User: How can a nanobody grip a site that mixes greasy and aromatic side chains with charged groups and exposed backbone? The target is a thiosulfate/3-mercaptopyruvate sulfurtransferase from Alphaproteobacteria.

Target sequence: MLVDNRTDDFHLGLSKSGAATEAGTLPGAKNLPHTWITTNAEGAFRDTGALGKLYQAAGIPVSGPQVNFCNTGHLASIGWFVSHELLGNDEALLYDGSMADWTHSGREAEQKIRF

Starting nanobody: QVQLQESGGGSVQAGGSLRLSCVASGSSYSFIFMDWYRQAPGKQRELVAGINMFLGPTYGDFVKGRFTISRDNAKNTVYLQMDSLKPEDTAVYYCAALAVSRGGYSGHYWGHGTQVTVSS

Here is the predicted structure of the unmutated complex.
């Protein structure tokens, strides 16, 4: 599973990081925004039961091959930590180059929404 | 270190077939995307077909069902079966991969390319 840890505006292609050459996401990616991982009031991580339900709501299996990414790798390290360390997915990986590396490679980003 | 080695290029008459192979090596890497690109002289490199470990294949619009990409995960090998070849298919065909190591490092890798020439 390809897991995009950016907020939905980046995932959908409405916003673009200055580090990337185009908007959008990796082909076939699902979105688990980093802002879902903590509570808004306290900034604490949600418990593992709540995190598991959020992964289920996003359509992301909590086991099996998984690659976490974002714009430049920083937010995806949090997504990797949740999946690997808190939810116990030993097959979770981090694409540290993320959308910055992807878009500079000459590969196309997926556009979830067109205007 | 990741290396991609293409094979199976050559010359063929229009309407003929070729099968390209690409072997990826790198014992600590997972190959998330493996793709075929092509570049004709004076043109931009364009996607022919791609396959990732989670989803079925994708194809460039010009393929129109003539090419089939497949993957043997046990051998880290991707194949491109090219049928009903046209002179317009003449190009250098490149294997490309997104590889991610278990240590969190990642990179894009390209093979050296294999020439495909289709005579009318």

Model: It has to cover the nonpolar surface without leaving buried polar groups unpaired. All structures and binding outcomes here come from computation, not measurement. Numbering runs sequentially along each chain, with no antibody scheme. Mutations are always in the binder, and each trial is compared with the parent sequence, the best design so far.

User: In CDR3, H108 hydrogen-bonds to target D101 and R107 and rests against W102 and S105. Is H108K predicted to be enhancing, neutral or detrimental?

Model: Strongly detrimental, with no reliable bound structure. Lysine could pair with target D101, but its positive charge probably sits badly beside R107.

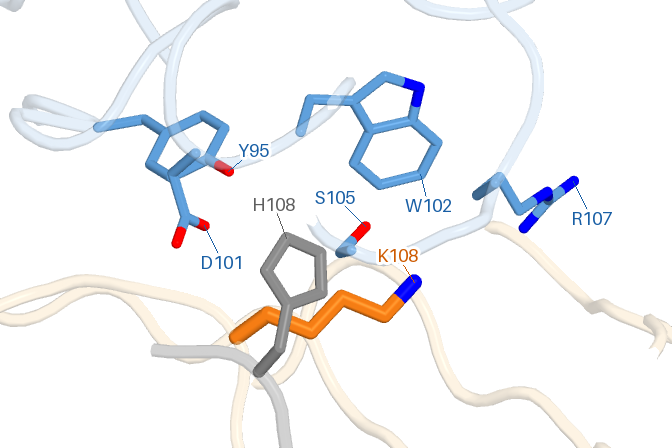
H108K near target D101, W102 and R107, with the old side chain gray, the new one orange and target residues blue. Throughout, dashed lines are the polar contacts of just the one model drawn; the description keeps to bonds found in a majority of the models.

User: G104 in CDR3 grazes target L94 and D96. Judge G104R: does predicted binding drop?

Model: Yes, it drops. The arginine only brushes target D96, forming no salt bridge. Contacts shift elsewhere, with binder L55 leaving target G28, but they offer no clear cause.

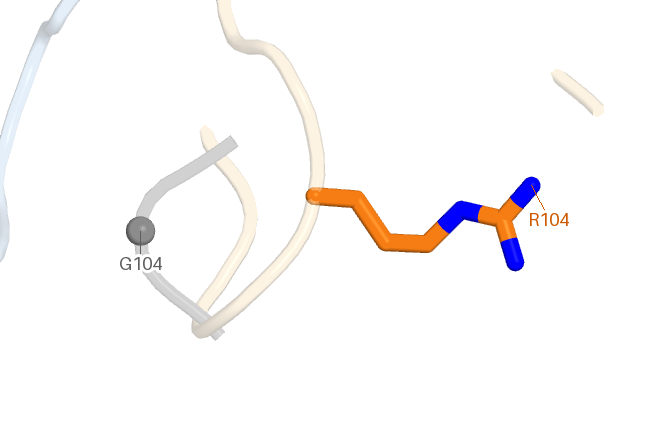
G104R, with the old binder laid onto the new pose and no target residue near enough to draw.

User: Binder V100 lies against target L93, S106 touches Y95 and hydrogen-bonds to D96, and H108 bonds to D101 and R107. Does V100F/S106H/H108V strengthen predicted binding?

Model: No, it stays about the same. Binder F100 covers target L93 and Y95, H106 finds no lasting partner, and V108 hardly reaches R107. Added packing may offset the lost hydrogen bonds.

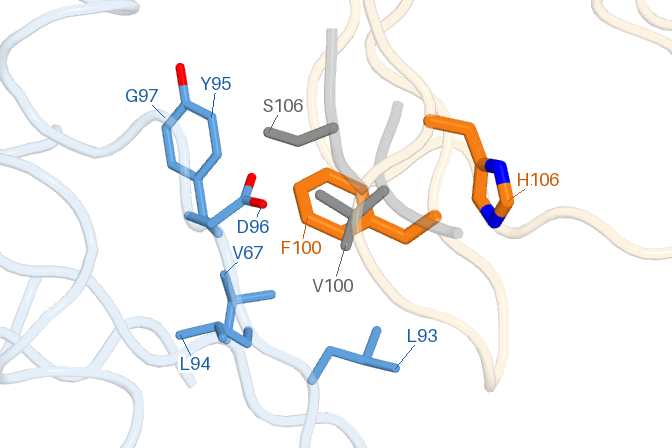
V100F and S106H near target L93, Y95 and D96.

User: S28 in CDR1 has no stable contact, L55 in CDR2 leans on target G28, and H108 still bonds to D101 and R107. What's the predicted verdict on S28N/L55G/H108N?

Model: Favourable: binding improves, and this becomes the parent sequence. Binder N28 and G55 make no persistent contacts, while N108 keeps both hydrogen bonds. Binder I32 gains target Y95, and F33 gains L26. A small, neutral amide plausibly suits the space between opposite charges, though no single mutation can take the credit.

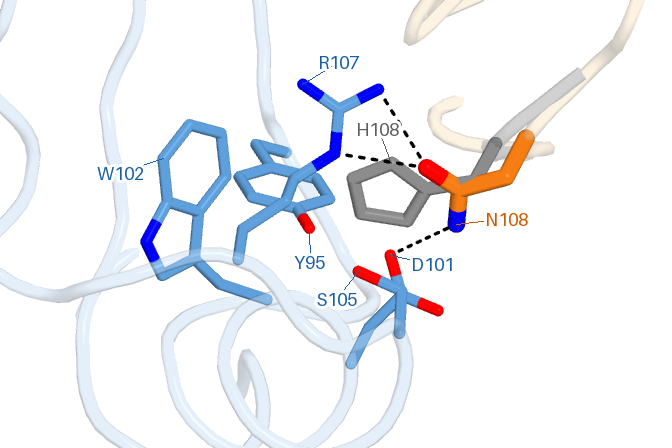
H108N near target D101, W102 and R107.

User: L98 in CDR3 nestles against target Y95 and W102. Does L98G improve predicted binding?

Model: No, it makes binding far worse, and no dependable pose emerges. Removing the side chain probably leaves a cavity beside the two rings and loosens the loop.

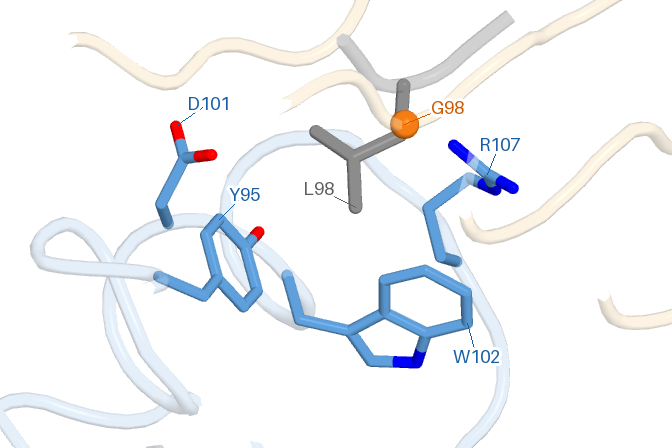
L98G near target Y95 and W102.

User: Y105 in CDR3 has no consistent target contact. How would you classify the predicted effect of Y105G?

Model: Neutral. The glycine skims target D96, and binder G104 loses its backbone hydrogen bond to that residue. Neither the ring nor that bond appears essential.

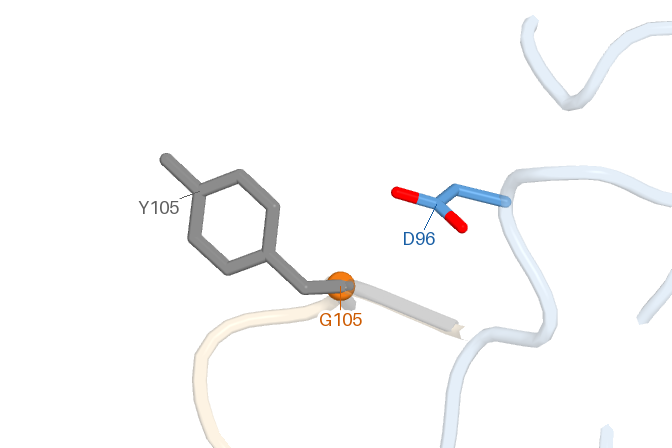
Y105G near target D96.

User: Binder T58 grazes target P27, R102 brushes D90 and L93, and G104 has its backbone bond to D96. Does modelled binding drop with T58I/R102H/G104S?

Model: Yes, it drops. Binder I58 settles on target P27 and H102 on L93, but S104 loses the backbone bond, and N52 loses its bond to target P27. The extra packing seems not to compensate, though the responsible mutation is unclear.

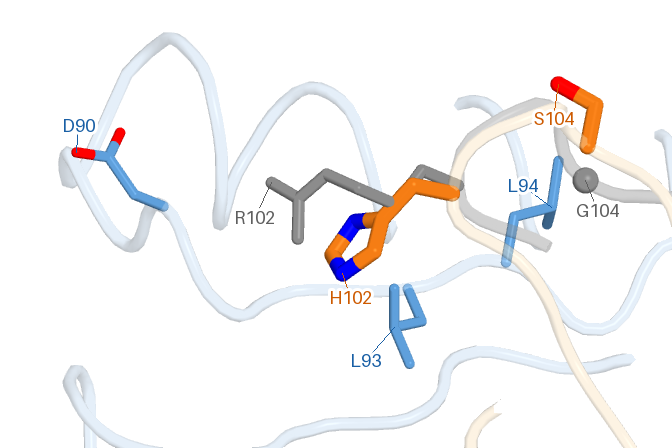
G104S and R102H near target D90, L93 and L94.

User: In this parent sequence, V100 rests on target Y95. Does V100H strengthen predicted binding?

Model: No, binding gets weaker. The histidine reaches target L93 and bonds to the backbone of L94, but binder I32 leaves target Y95, and bonds to the backbones of P27 and D96 disappear. One new hydrogen bond may not repay that disturbance.

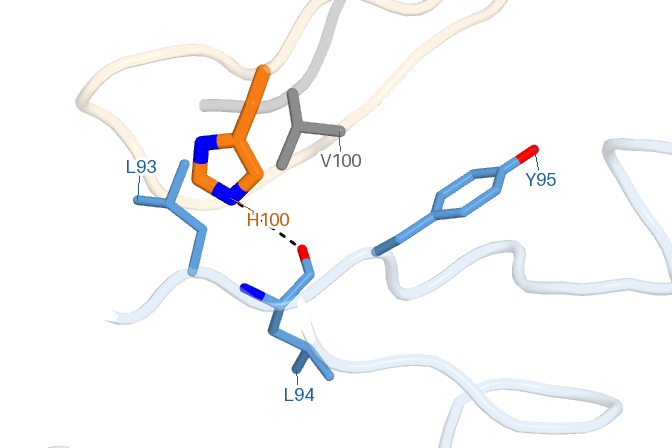
V100H near target L93, L94 and Y95.

User: Binder S30 just reaches target L93, T58 grazes P27, and L98 sits against Y95 and W102. What's the computed verdict on S30I/T58D/L98Y?

Model: Unfavourable, with weaker binding and a shifted pose. Binder I30 meets target L93, and D58 meets W102. Binder Y98 keeps target Y95 and bonds to the D96 backbone but loses W102, while F33 leaves L2 and L26. The larger ring may force the shift, though it is not tested alone.

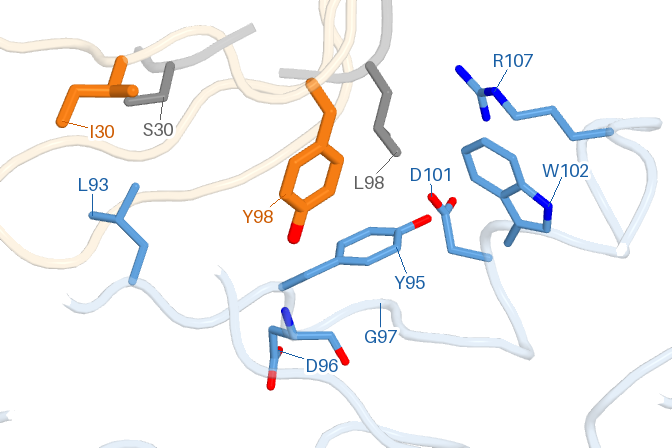
L98Y and S30I near target L93, Y95, D96 and W102.

User: Does L98F, replacing only that leucine against target Y95 and W102, improve predicted binding?

Model: No, it makes binding much worse, leaving no credible placement. Phenylalanine is also hydrophobic, so its rigid, flat shape is the likelier problem.

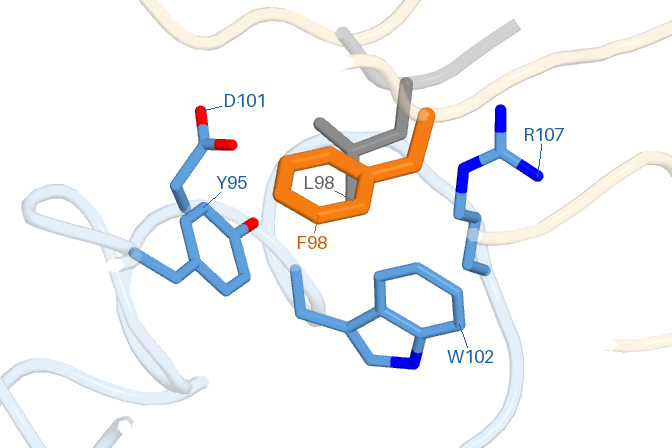
L98F near target Y95 and W102.

User: S30 in CDR1 has only that faint contact with target L93. Is S30K expected to be enhancing, neutral or detrimental?

Model: Neutral. The lysine lies against target L93, presumably through its hydrocarbon stem. Binder framework residues Y37 and L47 gain target R107 and E108, but I32 loses Y95 and N52 its bond to P27, so gains and losses may cancel.

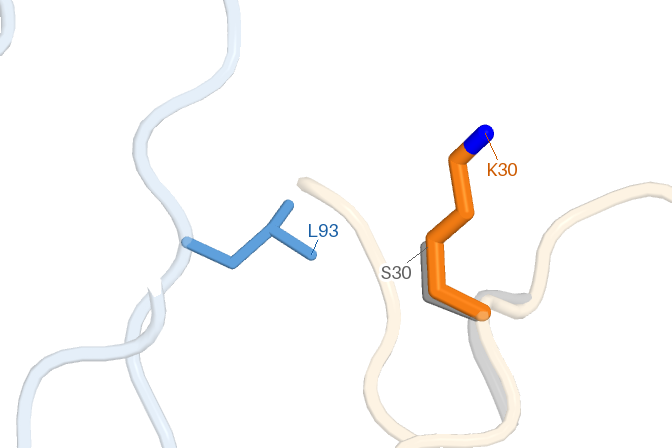
S30K near target L93.

User: Binder S30 grazes target L93, F33 packs against L2, L26, P27 and W102, and A97 brushes R107. Judge S30L/F33D/A97D: does predicted binding drop?

Model: Yes, steeply, with no trustworthy complex. Putting a carboxylate into the nonpolar pocket that holds binder F33 is a plausible cause, but the other mutations could contribute.

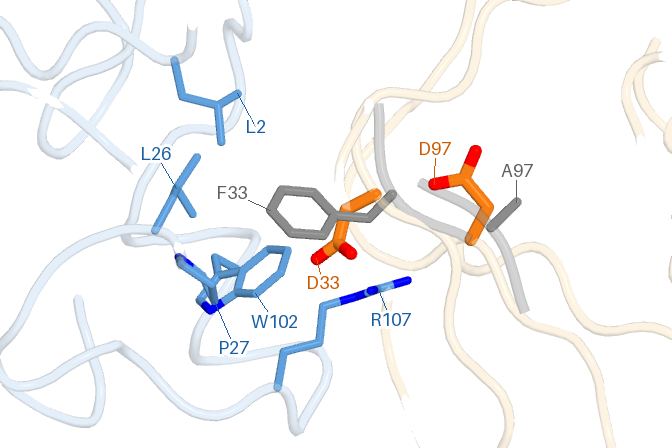
F33D and A97D laid onto the parent sequence's pose, near target L2, L26, P27, W102 and R107.

User: S106 in CDR3 now touches just target Y95. Does S106F strengthen modelled binding?

Model: Yes, it strengthens binding and is carried forward. The ring spreads over target Y95, D96, G97 and D101. Covering surface that serine cannot reach probably outweighs the loss of binder G104's backbone bond to target D96.

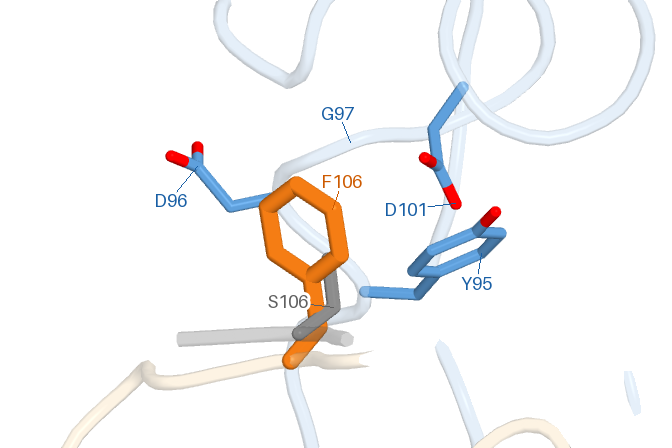
S106F near target Y95, D96, G97 and D101.

User: I32 in CDR1 contacts target V67 and Y95. What's the predicted verdict on I32E?

Model: Very unfavourable, and no convincing pose remains. Glutamate would likely have to shed water against nonpolar side chains with nothing to balance its charge.

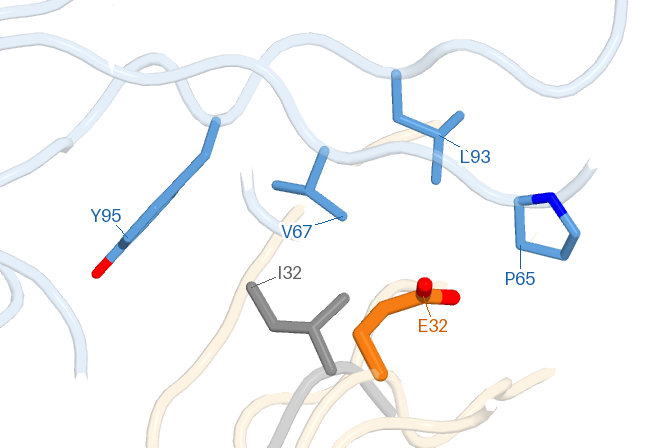
I32E near target P65, V67, L93 and Y95.

User: Binder I32 touches target V67 and Y95, G104 skims D96, and F106 spans Y95, D96, G97 and D101. Does I32V/G104L/F106Y improve predicted binding?

Model: No, it's roughly neutral. Binder V32 keeps only target V67, L104 picks up L94, and Y106 covers the same residues as phenylalanine. These substitutions seem tolerated together, probably because the nonpolar and aromatic contacts largely survive.

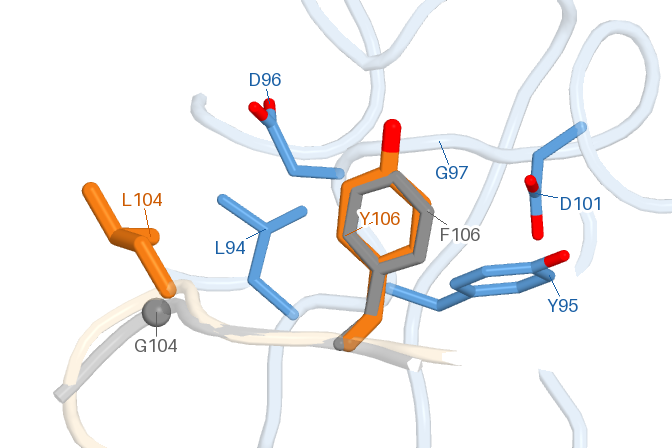
F106Y and G104L near target L94, Y95, D96, G97 and D101.

User: Binder L98 still lies against target Y95 and W102. How would you classify the predicted effect of L98Q?

Model: Severely detrimental, without a reliable docked structure. Glutamine is close to leucine in size, but its polar amide probably suits these aromatic surfaces poorly.

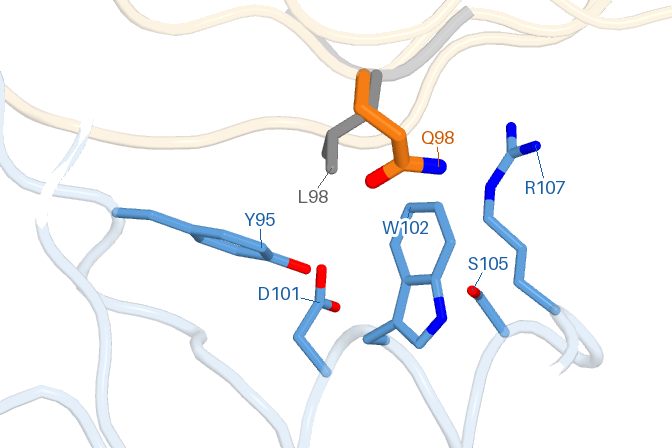
L98Q near target Y95 and W102.

User: Binder S30 still only brushes target L93. Does predicted binding drop with S30M?

Model: No, it climbs, and the mutation is kept. Methionine itself only grazes target L93. Elsewhere, binder Y37 gains hydrogen bonds to target R107 and the E108 backbone, while I32 and V100 lose Y95. The binder may settle differently, but the local contacts don't explain the gain.

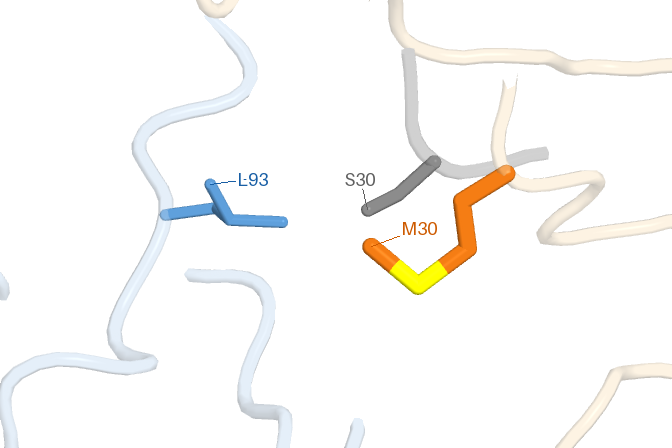
S30M near target L93.

User: Which design comes out best overall?

Model: The one carrying S28N/S30M/L55G/S106F/H108N. It is predicted to bind far better than the start, with a confidently modelled interface.

Final sequence: QVQLQESGGGSVQAGGSLRLSCVASGSNYMFIFMDWYRQAPGKQRELVAGINMFGGPTYGDFVKGRFTISRDNAKNTVYLQMDSLKPEDTAVYYCAALAVSRGGYFGNYWGHGTQVTVSS

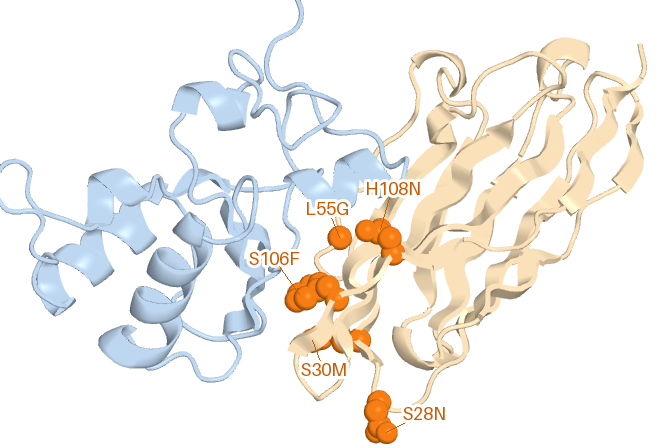
The whole final complex, with the target pale blue, the binder pale orange and side chains that differ from the start as orange spheres.

User: What does this target want from a binder?

Model: The predictions favor a closely fitted hydrophobic core. That means leucine at binder 98 against target Y95 and W102, a branched nonpolar residue at 32 against V67, and phenylalanine at 33 among L2, L26, P27 and W102. Binder M53 and F54 extend the patch over target P65, although neither is varied. Binder 106 favors phenylalanine or perhaps tyrosine, with F106 ending up against target V67, L93, L94 and Y95. Methionine is favored at binder 30, for unclear reasons.

The polar side centres on target R107, which forms a salt bridge with binder D35 and hydrogen bonds with Y37 and N108. That asparagine also bonds to target Y95 and D101, while binder L47 and W110 bond to target E108 and S105.

The predictions argue against glycine, glutamine or an aromatic ring at binder 98, an acid at 32 and probably 33, lysine at 108, arginine at 104 and histidine at 100.